# Designing a minibinder against MsrA

The target is peptide methionine sulfoxide reductase MsrA.

Target sequence: MQTIILGGGCFWCTESVFLSVKGVQSVVSGYMGGDAVSANYEDVCSGTTGHVEVIKVEFDESVVPLEVVLDVFFATHDPTTMDRQGNDVGSQYRSVVFYTDEEQKPTVDRTINKLRDMGVNVVTEVHPAMEFYRAEESHQDFFNRNPGQAYCNFAIPPKLAKLRKEFSKYMVS

Starting binder sequence: SDEAIVAQMNPEQRDHYEQMQRLIDKLENGEELTEEDQQAMRRIFAYMRRYIFSEDPVAKLMRRAFDRLIRLLERQQQ

Co-folded model of the target and the binder:
């Protein structure tokens, strides 16, 4: 069982992707990079707190290896934009990997280097994990709980389609 | 009425609402979005995060306009 913390834009989107990955045992939306006082949705939306919208992923590495978790992450968001993910502008939407174990870092570096060798201008930050702040309950399992929400219906289905096409072995049914 | 709700908007709400309507009109007419339009779109997305759970009448009208804008963007992607 390993844990990794990932920021790839709006955490509703990243959450939905990893809820669909076989071997992932837990996906929790939250904040990382700022202080406890500002770890709430309203303050983080200002883009001034230092927080990233992240997901904390707990996964069984014997079912889904760390390399695959990272390949899914980089395939389902844009790692080439500073302080933005698509139309979502702000430092809270930046691309970041927070590793929880030093043994994970070589795999993170290899994944990024593979993308750079293919010509992708990866700007993803890589840091050891800091304090994780769980987001408000209304933000957990958001797409399943808010299936009529237009932003989610615009942003999430293309990511799930890519997951289904490229990572079918690792999708939950 | 929608007109009565629009009259209640503060200047910031009014500006974002008018930008949404302008972009909706462009997309309905099949016009391409300029870089300035894309920047306006990004500001609208950032602003609308404040209104995801509000039951205020202004917030509801803003969300309805935003939902229409999103559906038009989705059609453009196909």
């Amino acid at each position: 069982m390993q844990t990794i913390i990932l920021g790839g834009g709006c955490f509703w989107c990243t959450e939905s992707v990893f809820l669909s990955v076989k071997g992932v045992q837990s996906v929790v939306s939250g904040y990382m990079g700022g202080d406890a006082v500002s770890a709430n949705y309203e303050d983080v939306c200002s883009g001034t707190t230092g927080h990233v919208e992240v997901i904390k992923v707990e996964f069984d590495e014997s079912v889904v290896p760390l390399e695959v978790v990272l390949d899914v992450f980089f395939a389902t968001h844009d790692p080439t934009t500073m302080d933005r993910q698509g139309n979502d502008v702000g430092s809270q939407y930046r691309s970041v990997v927070f590793y929880t174990d030093e043994e994970q870092k070589p795999t993170v570096d290899r994944t990024i280097n593979k993308l750079r060798d293919m010509g992708v201008n990866v700007v993803t930050e890589v840091h050891p994990a800091m304090e994780f702040y769980r987001a408000e309950e209304s933000h957990q399992d958001f797409f399943n709980r808010n299936p009529g929400q237009a932003y989610c219906n615009f942003a999430i289905p293309p990511k799930l389609a890519k997951l289904r096409k490229e990572f079918s072995k690792y999708m939950v049914s | 009425s929608d007109e009565a709700i629009v009259a209640q908007m503060n200047p910031e709400q009014r500006d974002h609402y008018e930008q949404m309507q302008r972009l909706i009109d462009k997309l309905e007419n099949g016009e391409e979005l300029t870089e300035e339009d894309q920047q306006a779109m990004r500001r609208i997305f950032a602003y609308m995060r404040r209104y995801i759970f509000s039951e205020d009448p202004v917030a509801k009208l803003m969300r309805r306009a935003f939902d229409r804008l999103i559906r038009l963007l989705e059609r453009q992607q196909q």

Every structure and outcome here is computed, and none comes from a binding measurement.

## The binder's helices 3 and 4 and their connecting loop

What does I52L, a swap between two similarly sized hydrophobic side chains in the binder's loop, do to the starting design?

Prediction: Predicted binding is weaker, so the starting design remains the baseline, the best design so far. Neither version can be placed reliably on the target, and contacts cannot explain the difference.

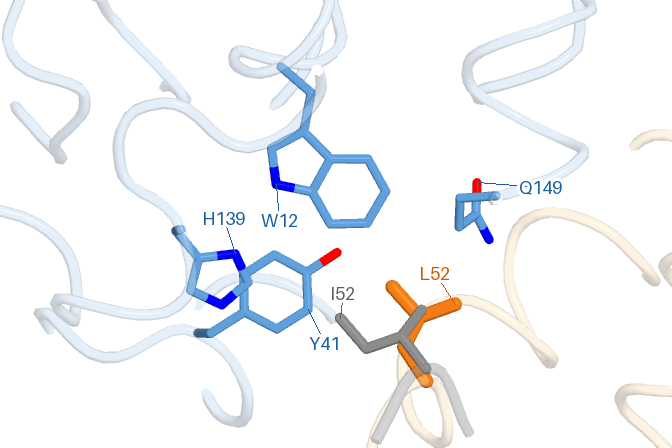
Binder mutation I52L is shown with the old side chain in gray, the new one in orange, and target residues Trp12, Tyr41, His139 and Gln149 in blue. The close-ups each come from a single predicted structure, whose polar contacts are dashed; some don't hold up in repeat predictions, and the text doesn't count them.

How does the binder respond to F45A, which trades an aromatic side chain on helix 3 for a methyl group?

Prediction: The mutation is expected to reduce affinity and is dropped. Alanine offers much less surface for packing than phenylalanine, but with the binding mode uncertain before and after, no particular contact can be blamed.

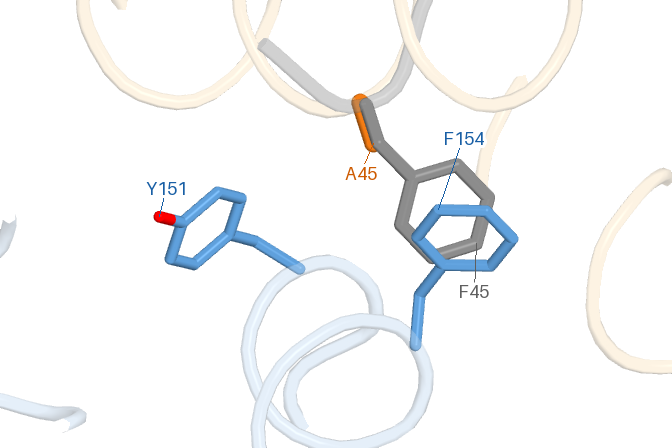
F45A is shown with the target's Tyr151 and Phe154, the old binder superimposed on the new pose.

What happens when L73Y puts an aromatic ring and a hydroxyl on the binder's helix 4?

Prediction: Modelled binding weakens, and Leu73 stays. The binder still has no dependable position on the target, which leaves the cause open.

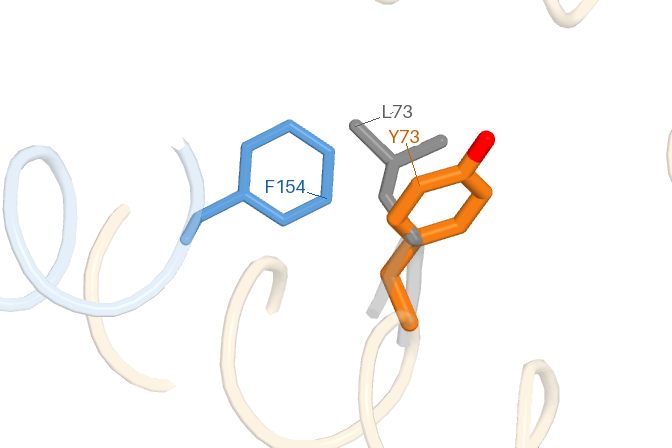
L73Y is shown with the target's Phe154.

Back in the loop, what follows from F53V, which replaces a ring with a small branched side chain?

Prediction: Lower affinity is expected, so the baseline is unchanged. Here too, neither structure is certain enough to supply a reason.

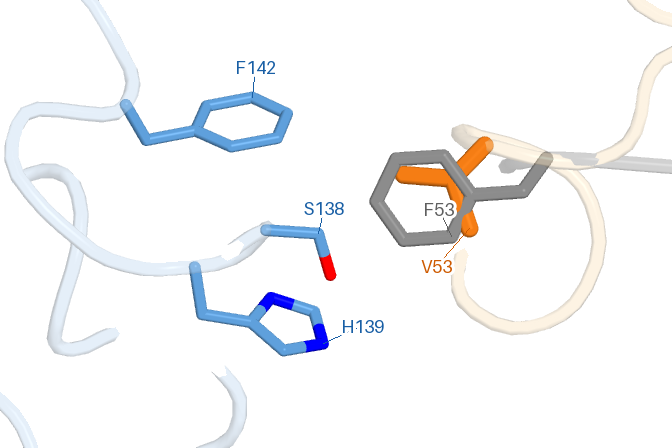
F53V appears with target residues Ser138, His139 and Phe142.

## Helix 4 and binder position 49

What does E74I do by turning a negatively charged residue on helix 4 into a hydrophobic one?

Prediction: It is expected to enhance affinity, and E74I enters the baseline. The design with Glu74 has no reliable placement, whereas the mutant takes up a defined position, with Ile74 resting against the target's Asn153 and Phe154. A plausible reading is that isoleucine can cover part of the Phe154 ring without the cost of stripping water from a carboxylate.

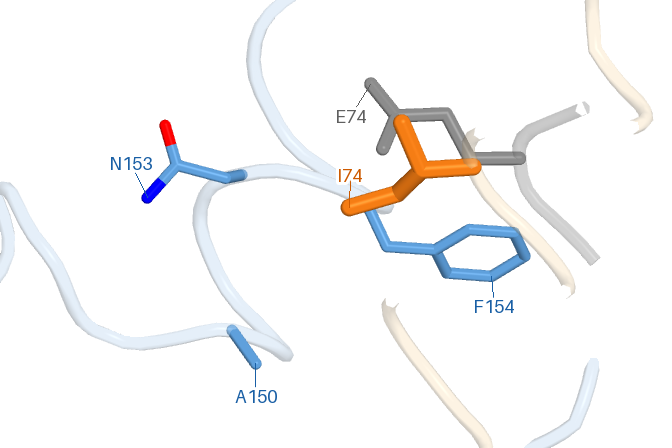
E74I is shown with the target's Ala150, Asn153 and Phe154.

With Ile74 now next door, how does L73Y fare?

Prediction: Predicted binding is much weaker, and the mutation is set aside. In the baseline, the binder's Leu73 lies against the target's Phe154; with tyrosine there, the binder's placement becomes uncertain again. The longer, more rigid side chain may fit poorly in a space that suits leucine.

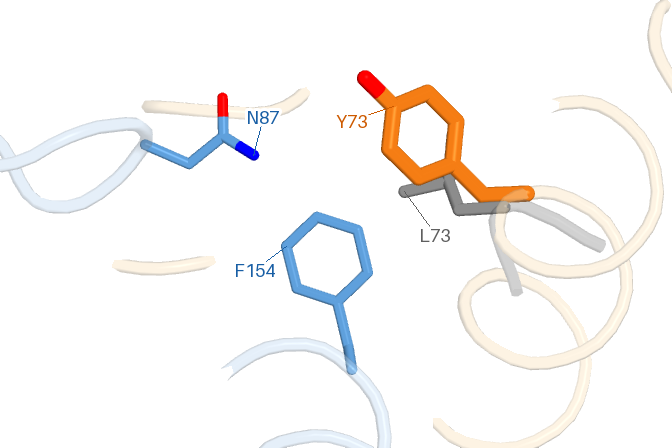
L73Y is drawn with target residues Asn87 and Phe154.

What comes of R49I, another exchange of charge for hydrophobicity, this time on helix 3?

Prediction: A large drop in affinity is expected, so Arg49 remains. The binder's arginine forms a salt bridge with the target's Asp88, hydrogen-bonds to Tyr151, and packs against Cys10 and Tyr151. With isoleucine, no trustworthy binding mode emerges. Its short, nonpolar side chain can make neither polar interaction, which suggests that this site calls for reach and a positive charge.

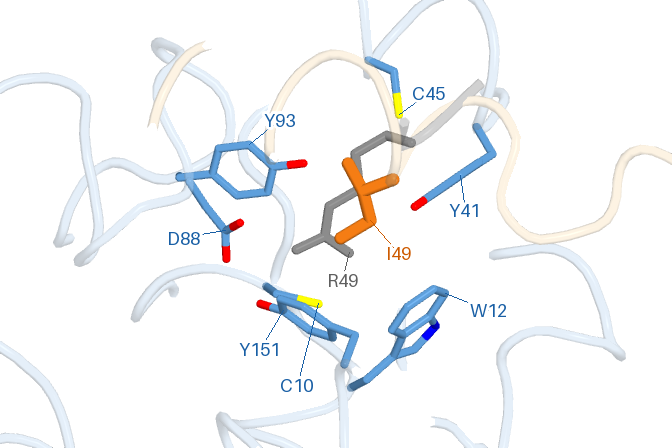
R49I is shown among the target's Cys10, Trp12, Tyr41, Cys45, Asp88, Tyr93 and Tyr151.

Near the end of helix 4, what is the effect of Q77R, which lengthens the side chain and adds a positive charge?

Prediction: Computed binding is stronger, and Q77R joins E74I in the baseline. Both Gln77 and Arg77 pack against the target's Phe154 and hydrogen-bond to its backbone, so the contacts alone do not explain the gain. Arginine might make the same interactions with better geometry.

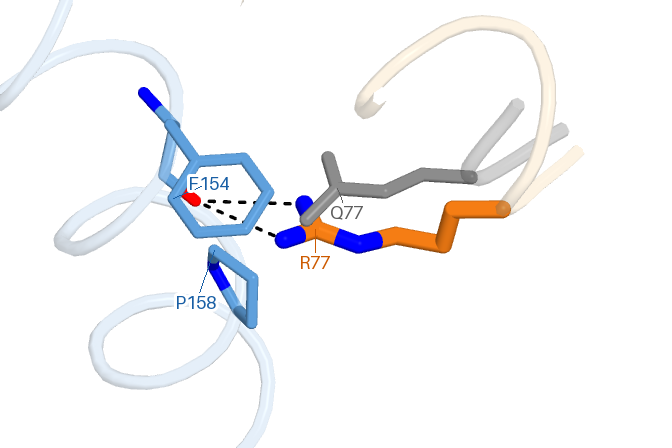
Q77R appears with the target's Phe154 and Pro158.

## The target's stretch from Gln149 to Phe154

How does M48I, which replaces a flexible side chain on the binder's helix 3 with a branched one, affect the design?

Prediction: It is expected to enhance affinity greatly, and M48I is carried forward. Met48 has no consistent contact with the target, and Ile48 only grazes the target's Gln149.

More changes nearby. The binder's Arg49 gains packing against the target's Trp12 and Tyr93, and its backbone gains a hydrogen bond to Tyr41, while its packing and hydrogen bond with Tyr151 disappear. The binder's Ile52 also loses contact with the target's Tyr41. The benefit therefore seems indirect: isoleucine may alter how helix 3 sits, seating its neighbor more favorably.

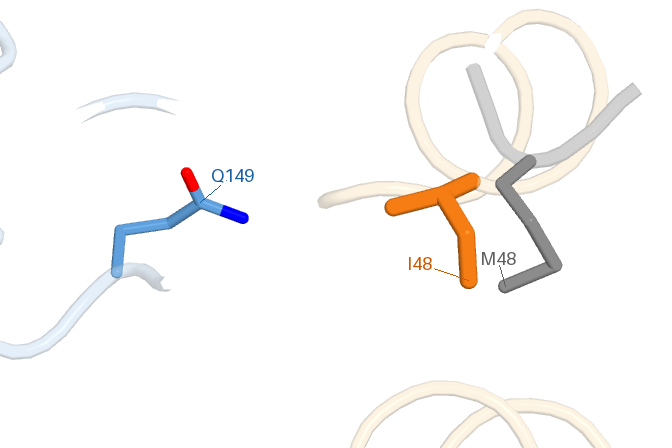
M48I is shown with the target's Gln149.

On a baseline that now includes Ile48 and Arg77, what does L73Y do?

Prediction: Once more, predicted binding is much weaker, and leucine is retained. Tyr73 touches the target's Phe154 as Leu73 does, but the binder's Arg49 loses its salt bridge to Asp88, and its Arg77 loses the hydrogen bond to the Phe154 backbone.

A new hydrogen bond from Arg49 to the target's Tyr41 and new packing of the binder's Asp67 against the target's Ala150 do not compensate. Tyrosine is unfavorable in every background tried, consistent with its bulk disturbing the wider fit.

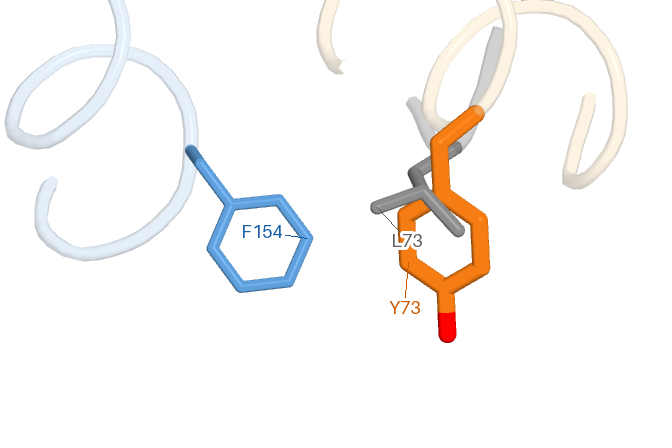
L73Y is drawn with target residue Phe154.

What happens when F45M exchanges the ring at binder position 45 for a flexible hydrophobic chain?

Prediction: The mutation is expected to reduce affinity sharply and is not kept. Phe45 packs against the target's Asn87, Tyr151 and Phe154, whereas Met45 keeps only Asn87. The binder's Asp67 picks up contact with the target's Ala150, without rescuing the design. Hydrophobicity alone appears insufficient here; a broad, flat ring is probably better at engaging the target's aromatic side chains together.

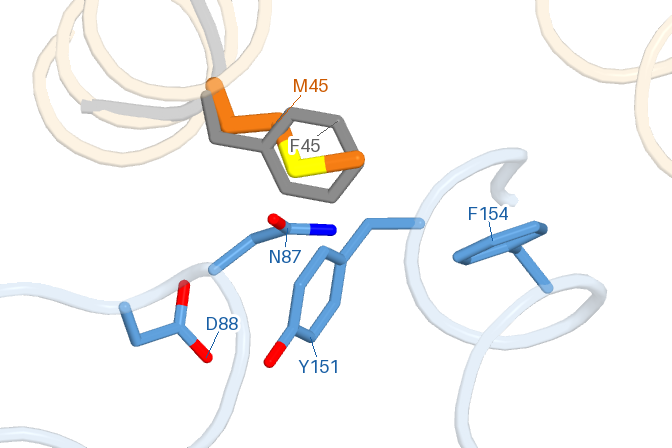
F45M is shown with the target's Asn87, Asp88, Tyr151 and Phe154.

And what of F45R, which puts a positive charge at the same position?

Prediction: Modelled binding is far weaker, so Phe45 stays. Arg45 keeps the packing against the target's Asn87 and Tyr151, and adds a salt bridge to Asp88 and a hydrogen bond to Tyr151. However, it gives up Phe154, and the binder's Arg49 loses its own salt bridge to Asp88.

Elsewhere, the binder's Arg42 trades packing against Val89 for a hydrogen bond to Asn87, its Arg49 touches Tyr151, and its Asp67 replaces its Phe66 against the target's Ala150. The new arginine seems to take over an existing charge partner while sacrificing aromatic packing, so attractive local contacts can come at a net cost.

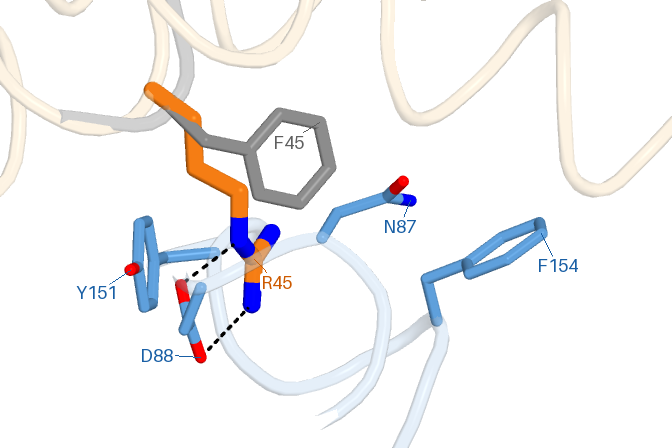
F45R appears with target residues Asn87, Asp88, Tyr151 and Phe154.

What does R77Y do by placing an aromatic residue on the binder near the target's Phe154?

Prediction: Affinity is expected to fall, and the baseline keeps Arg77. Arginine lies against Phe154 and hydrogen-bonds to its backbone, but Tyr77 makes no lasting contact with the target. The binder's Gln78 takes over the hydrogen bond, and its Arg49 gains packing against the target's Tyr151, yet these do not make up the loss. Since glutamine and arginine both engage Phe154 from position 77, a flexible hydrogen-bond donor probably suits it better than a rigid ring.

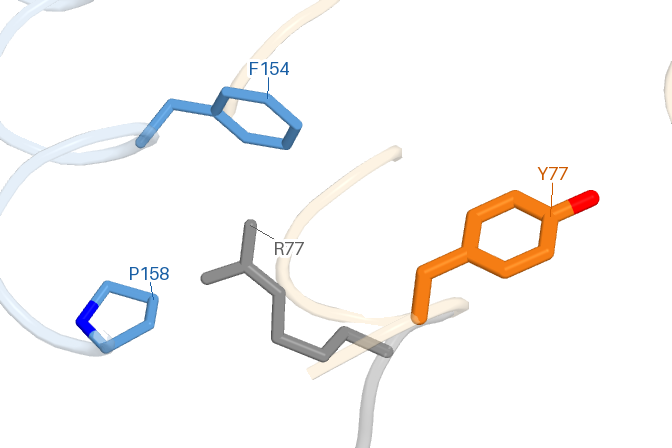
R77Y is shown with the target's Phe154 and Pro158.

## Around the target's Asp88

How does R49K, which keeps the binder's positive charge on a slimmer side chain, compare with the baseline?

Prediction: Predicted binding is stronger, and R49K is adopted. Lys49 preserves arginine's salt bridge to the target's Asp88, its hydrogen bond to Tyr93, the hydrogen bond from its backbone to Tyr41, and its packing against Trp12, Asp88 and Tyr93. It also adds packing against the target's Cys10 and Tyr151. Lysine's compact ammonium group may fit this aromatic-lined site more easily than arginine's broad guanidinium group.

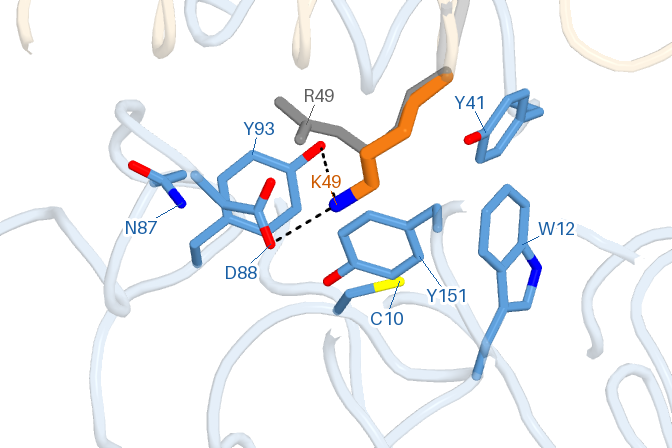
R49K is drawn among the target's Cys10, Trp12, Tyr41, Asn87, Asp88, Tyr93 and Tyr151.

With Lys49 in place, what follows from F45D, which introduces a short, acidic side chain one helical turn away?

Prediction: F45D is expected to reduce affinity greatly and is discarded. The packing of Phe45 against the target's Asn87, Tyr151 and Phe154 vanishes, and Asp45 sits close to the target's similarly charged Asp88. The binder's Lys49 also loses its packing against Asp88 and its hydrogen bond to Tyr93. Charge repulsion probably compounds the loss of the ring, a loss shared by every substitution tried here.

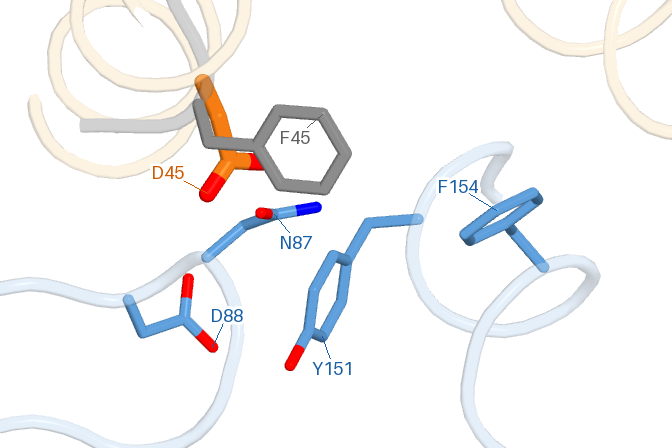
F45D is shown with the target's Asn87, Asp88, Tyr151 and Phe154.

## The whole interface

The best design overall carries M48I, R49K, E74I and Q77R. Its interface is modelled with confidence, and its predicted binding is much stronger than that of the starting design.

Final binder sequence: SDEAIVAQMNPEQRDHYEQMQRLIDKLENGEELTEEDQQAMRRIFAYIKRYIFSEDPVAKLMRRAFDRLIRLLIRQRQ

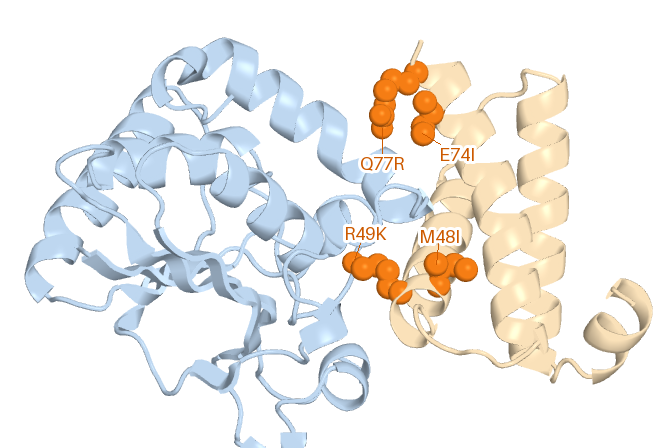
The final complex is shown with the target in pale blue, the binder in pale orange, and side chains that differ from the start as orange spheres.

On the binder's helix 3, the predictions favor phenylalanine at 45, against the target's Asn87, Tyr151 and Phe154, and a long, positive side chain at 49, preferably lysine, paired with Asp88. They also favor isoleucine at 48, apparently for indirect support. On helix 4, they favor aliphatic Leu73 and Ile74 against the target's Phe154, and a flexible donor at 77, preferably arginine, bonding to that residue's backbone.

In the loop, the binder's Ile52 meets the target's Trp12 and Gln149, and its Phe53 meets Ser138, His139 and Phe142; each is preferred to the single alternative tried in the starting design. The remaining contacts come from binder residues that no trial mutates: Arg42 against the target's Asn87 and Val89 (though near its positively charged Arg84), Arg50 against Cys45, Phe66 against Ala150 and Tyr151, and Ile70 against Ala150 and Phe154.

The predictions argue against removing the ring at binder position 45 or 53, removing the charge at 49, placing leucine at 52 or tyrosine at 73 or 77, and adding a charge at 45 that competes for or repels the target's Asp88.